The target is an XRE family transcriptional regulator from Comamonadaceae.

Target sequence: MPRVVANKPQPRDSASGKELERLQQAFGEHLRALRHDRLITIEQLAELAGLHPNYVGSVERGERNLSLFNIWRLAGGLEVSVSQLVETLPARVVKRVRRAG

Starting nanobody, numbered sequentially along the chain: EVQLVESGGGLVQPGGSLRLSCAASGGSIESGPVGWFRQAPGKEREFVAAINIRLGRTAYADSVKGRFTISADNSKNTAYLQMNSLKPEDTAVYYCAKRSTGLALDWGQGTLVTVSS

Here is the predicted structure of the unmutated complex.
Amino acid sequence: MPRVVANKPQPRDSASGKELERLQQAFGEHLRALRHDRLITIEQLAELAGLHPNYVGSVERGERNLSLFNIWRLAGGLEVSVSQLVETLPARVVKRVRRAG
Amino acid sequence: EVQLVESGGGLVQPGGSLRLSCAASGGSIESGPVGWFRQAPGKEREFVAAINIRLGRTAYADSVKGRFTISADNSKNTAYLQMNSLKPEDTAVYYCAKRSTGLALDWGQGTLVTVSS
């Protein structure tokens, strides 16, 4: 049973790595705020979501790129929708390809 | 269902200390987590600290770690927040809250803490 695995994806360039870090930090901060607002501990959220407490702690610290399944489990544990759980994530700005024409 | 009454607020100089009390009636503080929140003028209410007596667990906001300590005395049905090394940024109304059934909270009326030279 994994306790703590601080595996960041290994981006091919520094821009992808910074995007990932920003995303993970934003999610973790929002998760912590929602948990605090409900007066529950990391262990209690982990129990409610069916996840390991070390994993939940690492998510809150911005150290995890979560699966959709785990986002869904966390939302259920907090009694919020998935959309509420992800609402603070930053928008990704993508370069547009100019059309010839 | 559970009534919470905060006390211990007041005016204190930076670097000083205060102890807040949250006396519960109509239910036991062991029945669920008890916590402290605070609200500064013009700001959103924020989490400060929590204790789950039955599980033996505490949690603190990063801004207060190492300076504030939450505790409880079951014989007095009371939770405490010891606040040391106070800063002007700690000025707020402090609220005690207790989780009831589900995720809903019961709230106290609040006690004002002012940190000012």

All structures and outcomes here came from computer prediction, and nothing was measured in an assay.

Round 1 made the binder replacements Asn52→Asp, Arg57→Ser and Ala104→Ser, and the variant was predicted to perform better against the target than the starting sequence. In CDR2, Arg57 had formed a salt bridge with target Glu43, whereas Ser57 only brushed target Thr41. Asp52 lightly touched target Thr41 and Gln44, and position 104 made no lasting contact. These contacts did not explain the gain, but the variant became the parent sequence.

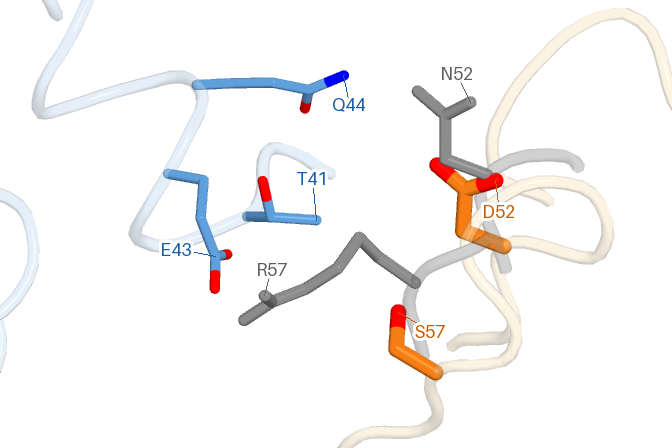
Arg57→Ser and Asn52→Asp near target Thr41, Glu43 and Gln44, with old side chains gray, new ones orange and target residues blue. These views use one predicted model apiece and draw its polar contacts as dashes; a bond that most other predictions lack is treated as absent in the text.

Round 2 tried Gly35→Ala, Arg99→Gly and Leu105→Arg. Computationally, this binder bound far less favorably than the parent sequence, and no reliable complex emerged. In CDR3, Arg99 had hydrogen-bonded to the backbone of target Leu39 and rested against target Ile40, while Leu105 had pressed on the Leu39 side chain. Removing one side chain and charging the other may have spoiled this hydrophobic contact.

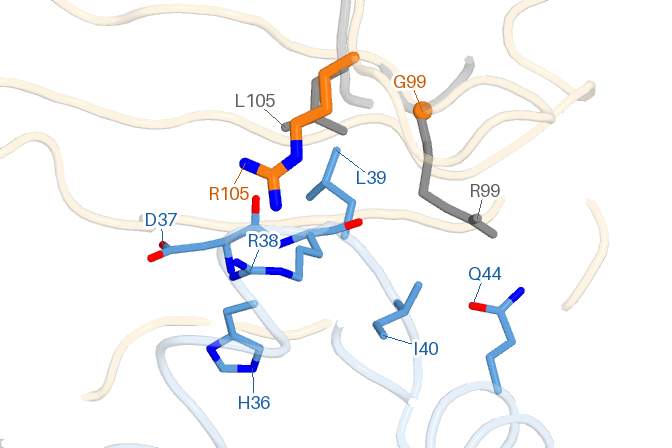
Leu105→Arg and Arg99→Gly, overlaid on the parent pose near target Arg38, Leu39 and Ile40.

Round 3 brought Val34→Ile and Ala97→Thr, with a positive predicted effect on binding. Both positions only grazed target Leu39, before and after. Elsewhere, binder Pro33 reached target Ile40, Ala50 met target Leu39, and Arg54 formed a salt bridge with target Glu47, while Phe37 lost target Leu39 and Leu103 lost target Leu78. The slightly larger side chains may have adjusted how the loops sat. This became the parent sequence.

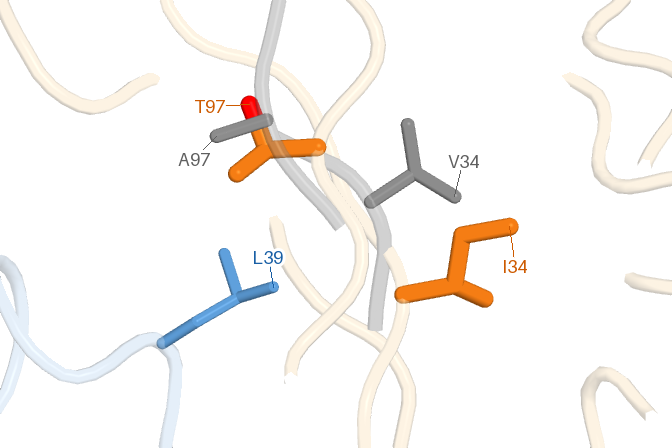
Ala97→Thr and Val34→Ile beside target Leu39.

Round 4 combined Gly35→Asn with Leu105→Met. Next to the parent sequence, the variant was predicted to bind far worse, and it could not be placed with confidence. Both original residues had bordered target Leu39. Methionine is still hydrophobic, so crowding by Asn35 was a plausible cause, though the two replacements were not separated.

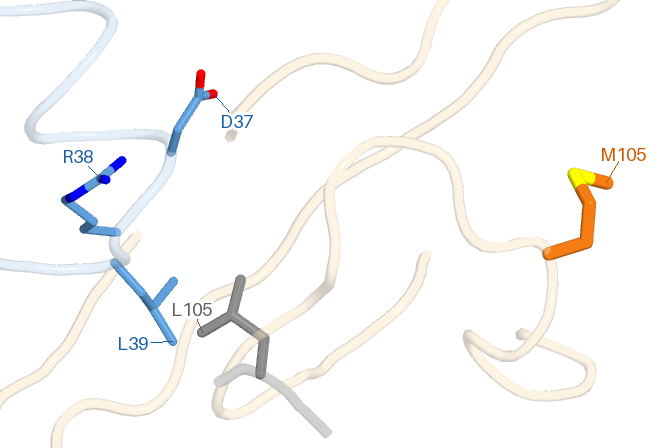
Leu105→Met, overlaid on the parent pose near target Asp37, Arg38 and Leu39.

In round 5, Pro33→Leu, Arg54→Gln and Ala59→Ile were predicted to leave the binder far less able to bind. The model found no dependable arrangement. Pro33 in CDR1 had lain against target Leu39 and Ile40, and Ala59 against target Thr41, where larger residues might not fit. Glutamine also lacked the charge that had paired Arg54 with target Glu47.

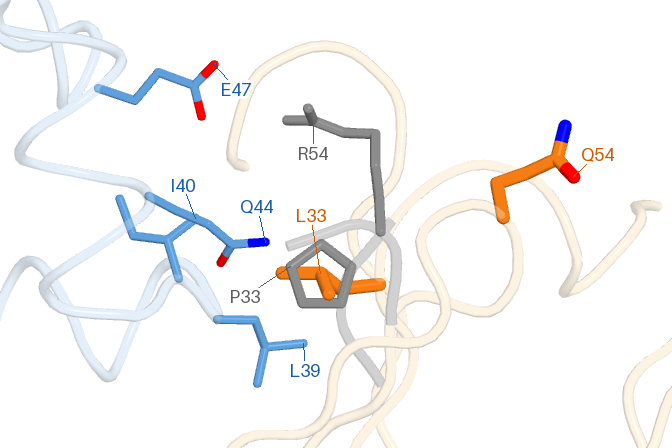
Pro33→Leu and Arg54→Gln with target Leu39, Ile40, Gln44 and Glu47.

Introducing Ser57→Gln and Arg99→Pro in round 6 sharply decreased the predicted affinity and left the binding mode uncertain. In this parent sequence, Ser57 hydrogen-bonded to target Thr41 and nestled against Glu43, while Arg99 bonded to the backbone of target Arg38 and lay along Ile40. Proline cannot donate a hydrogen bond and may have bent CDR3, and glutamine may have been too long for serine's place.

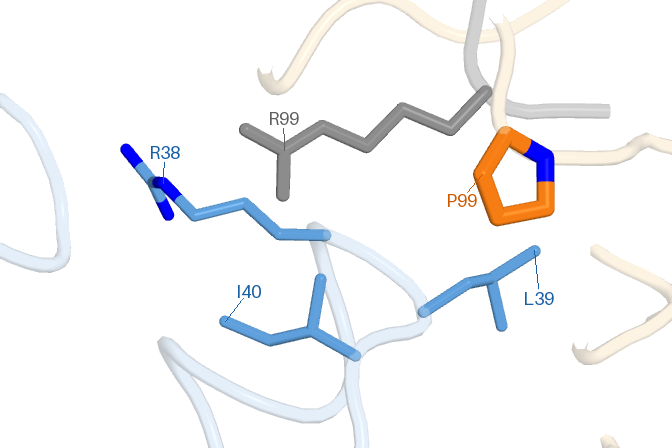
Arg99→Pro near target Arg38, Leu39 and Ile40.

Round 7 tested Glu30→Ser, Gly32→Asn and Leu55→Asp, and the variant performed worse than the parent sequence in the prediction. Leu55 had leaned on Glu43 and Gln44 in a target helix. In a shifted pose, Asp55 formed a salt bridge with target Arg35 but sat near the like-charged target Glu60. Asn32 gained hydrogen bonds to target Leu39 and Gln44, and position 30 stayed uninvolved. Binder Phe47 and Ala50 traded target Leu39 for other partners, a loss the new polar contacts apparently did not repay.

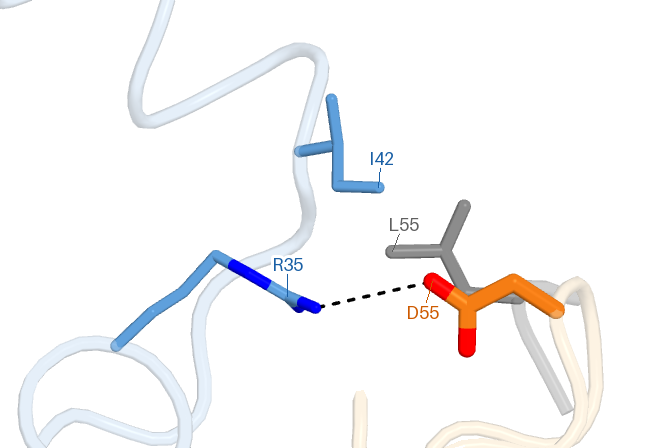
Leu55→Asp near target Arg35 and Ile42, with the old binder overlaid on the new pose.

Round 8 made Pro33→Asn, Asp52→Asn and Arg54→His. The modelled binding was far less favorable than that of the parent sequence. Asn33 hydrogen-bonded to target Gln44 and the Leu39 backbone, and Asn52 settled against target Gln44. However, position 33 no longer covered target Ile40, and the shorter, mostly neutral His54 lost the salt bridge to target Glu47. Those losses probably outweighed the added bonds.

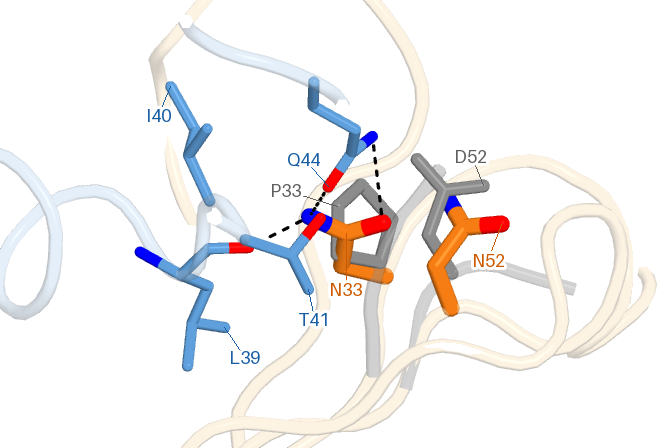
Pro33→Asn and Asp52→Asn with target Leu39, Ile40, Thr41 and Gln44.

Round 9 paired Gly35→Phe with Leu103→Asp, and the computed effect on binding was strongly negative. No trustworthy pose was found. A phenyl ring may have had no room where Gly35 skirted target Leu39. Leu103 had rested on target Glu79, so an aspartate there would also risk charge repulsion.

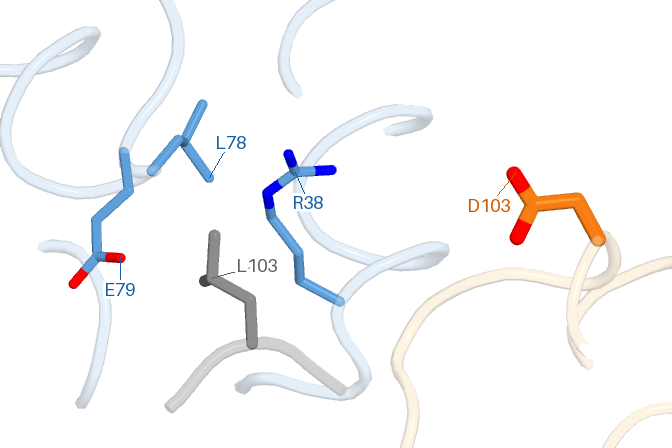
Leu103→Asp, overlaid on the parent pose near target Arg38, Leu78 and Glu79.

Round 10 applied Ile34→Val, Thr97→Ala and Ser104→Ala. Compared with the parent sequence, this variant was expected to bind worse. Binder Phe37 regained target Leu39, but the contacts that Pro33, Ala50 and Arg54 had acquired in round 3 disappeared. With position 104 still making no lasting contact, this reversal supported an indirect role for the Ile34 and Thr97 pair.

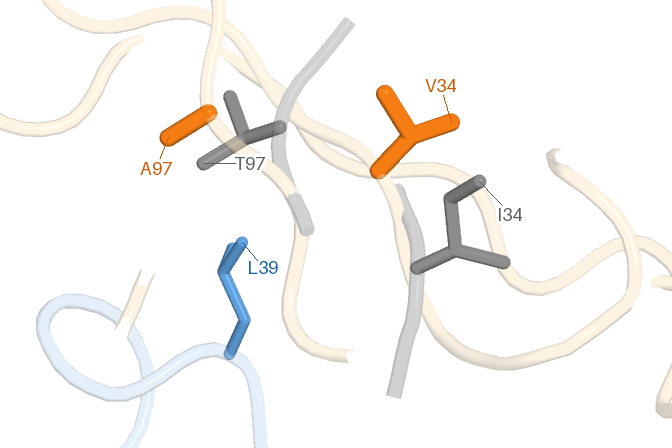
Thr97→Ala and Ile34→Val beside target Leu39.

In round 11, Pro33→Ile, Ser57→Glu and Thr97→Trp were predicted to leave the binder much less able to engage the target. The complex could not be modelled reliably. Glu57 would have replaced the hydroxyl bonded to target Thr41 with a negative charge near target Glu43. Ile33 and the bulky Trp97 could also have crowded target Leu39.

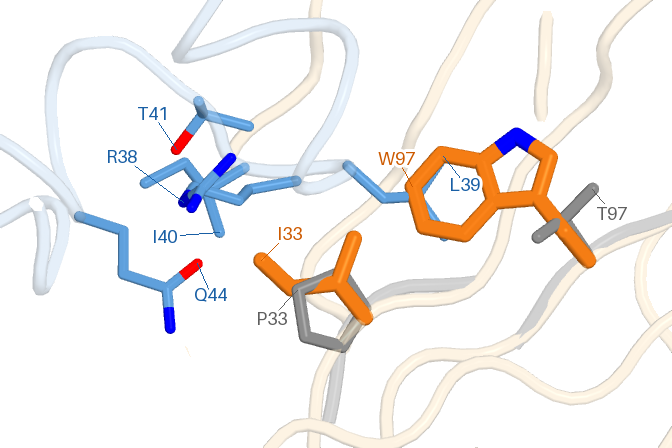
Pro33→Ile and Thr97→Trp, overlaid on the parent pose near target Leu39, Ile40 and Thr41.

Introducing Leu55→Asn and Thr97→Phe in round 12 greatly lowered the computed affinity, again without a convincing pose. Asparagine offered less nonpolar surface to target Glu43 and Gln44 than leucine had. An aromatic ring was probably too large for the spot where Thr97 just reached target Leu39.

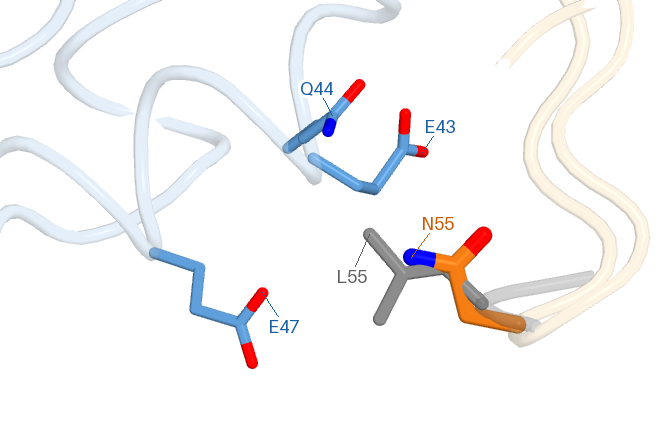
Leu55→Asn, overlaid on the parent pose near target Glu43, Gln44 and Glu47.

Round 13 tried Leu55→Ser and Leu103→Phe, and the variant was predicted to perform worse than the parent sequence. Phe103 spread beyond target Glu79 onto Arg38, Ile40 and Leu78, but Ser55 lost hold of the target helix. The Arg54 salt bridge also went, as did the contacts of Pro33 with target Ile40 and Ala59 with target Thr41. A loosened CDR2 may have cost more than the ring added.

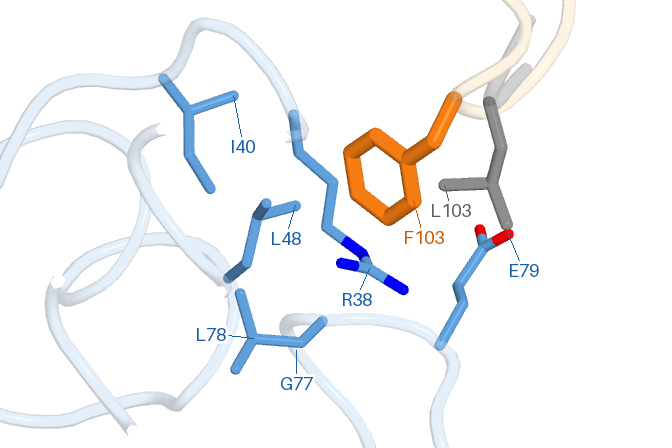
Leu103→Phe with target Arg38, Ile40, Leu78 and Glu79.

Round 14 combined Asp52→Ser with Leu105→Arg. Computationally, the binder bound far less favorably than the parent sequence and had no well-defined placement. Asp52 had only skimmed target Thr41 and Gln44. Suspicion therefore fell more on Arg105, which, as in round 2, put a charge where leucine had met target Leu39.

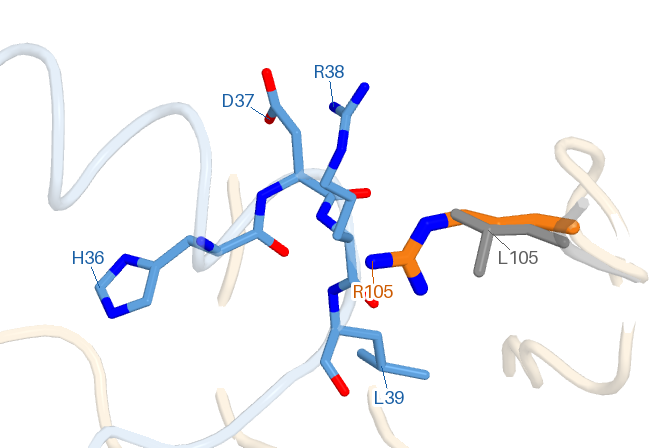
Leu105→Arg, overlaid on the parent pose near target His36, Asp37, Arg38 and Leu39.

Round 15 made Leu55→Arg, Thr97→Ala and Ser104→Asn, with a strongly negative predicted effect. Arg55 kept leucine's contacts with target Glu43 and Gln44 and formed a salt bridge with Glu47, but binder Arg54 lost its own. Asn104 made no lasting contact. Pro33 lost target Ile40 and Ala50 lost target Leu39, echoing round 10 and suggesting that the shared Thr97→Ala contributed.

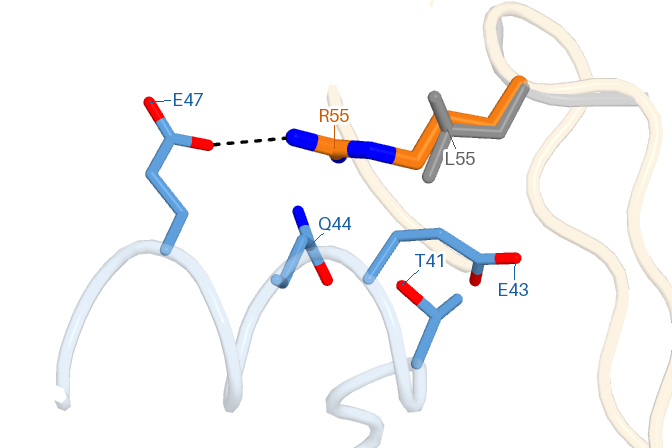
Leu55→Arg near target Glu43, Gln44 and Glu47, with the old binder overlaid on the new pose.

Round 16 tested Glu30→Ser, Ser100→Lys and Leu103→Lys. Next to the parent sequence, the variant was predicted to bind better. Lys103 still lay against target Glu79 and added a hydrogen bond to its backbone, and binder Phe37 returned to target Leu39. Lysine likely suited this loop because it offers a nonpolar stem and a donor tip. Positions 30 and 100 had no stable partners, although their charge changes could have mattered. This became the parent sequence.

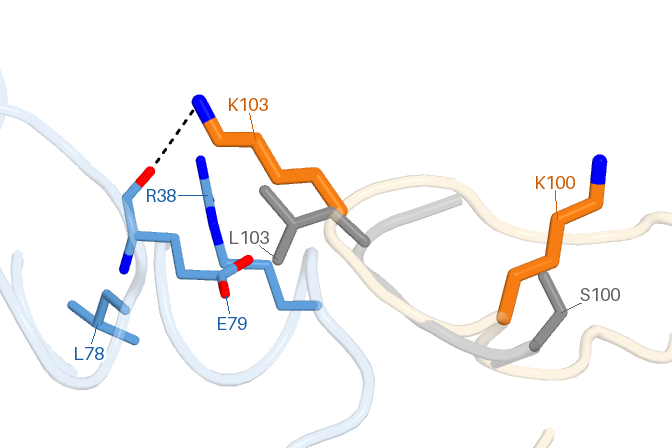
Leu103→Lys and Ser100→Lys with target Arg38, Leu78 and Glu79.

In round 17, Gly32→Asn, Thr101→Glu and Lys103→Leu were predicted to leave the binder less able to bind than the parent sequence. Leu103 touched target Leu78 and Glu79 but lacked the backbone hydrogen bond, and binder Phe37 lost target Leu39. Neither Asn32 nor Glu101 engaged the target, which was consistent with a benefit from Lys103 without proving it.

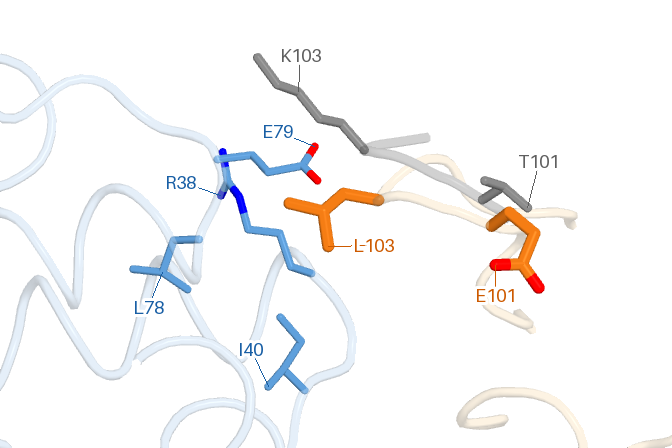
Lys103→Leu and Thr101→Glu with target Arg38, Ile40, Leu78 and Glu79.

The best design came from round 16 and carried the replacements of rounds 1, 3 and 16. It was predicted to bind far better than the start, with moderate confidence in the interface.

Final sequence: EVQLVESGGGLVQPGGSLRLSCAASGGSISSGPIGWFRQAPGKEREFVAAIDIRLGSTAYADSVKGRFTISADNSKNTAYLQMNSLKPEDTAVYYCTKRKTGKSLDWGQGTLVTVSS

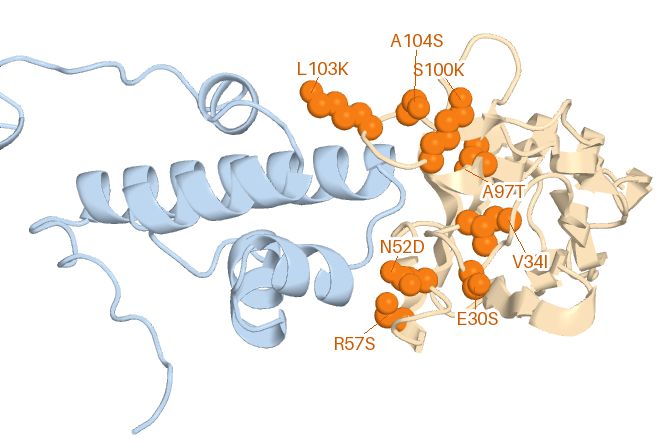
The final complex, with the target pale blue, the binder pale orange and the side chains that differ from the start as orange spheres.

Overall, the predictions favored a close, nonpolar fit around target Leu39, supplied by binder Pro33, Phe37, Phe47, Ala50 and Leu105, with Ile34 and Thr97 probably helping indirectly. In CDR2, they favored a small hydroxyl at 57 and a compact Ala59 for target Thr41, leucine at 55 against target Glu43 and Gln44, and a long cation at 54 for target Glu47. In CDR3, the long donors Arg99 and Lys103 reached the backbone of target Arg38 and Glu79, respectively, while framework Asp62 paired with target Arg32.

Although replacements were always tested in groups, the predictions argued against any side chain at 35, aromatics at 97, arginine at 105, acids at 55, 57 or 103, and giving up Pro33 or Arg99. New polar bonds did not rescue variants that lost nonpolar contact with target Leu39 or Ile40.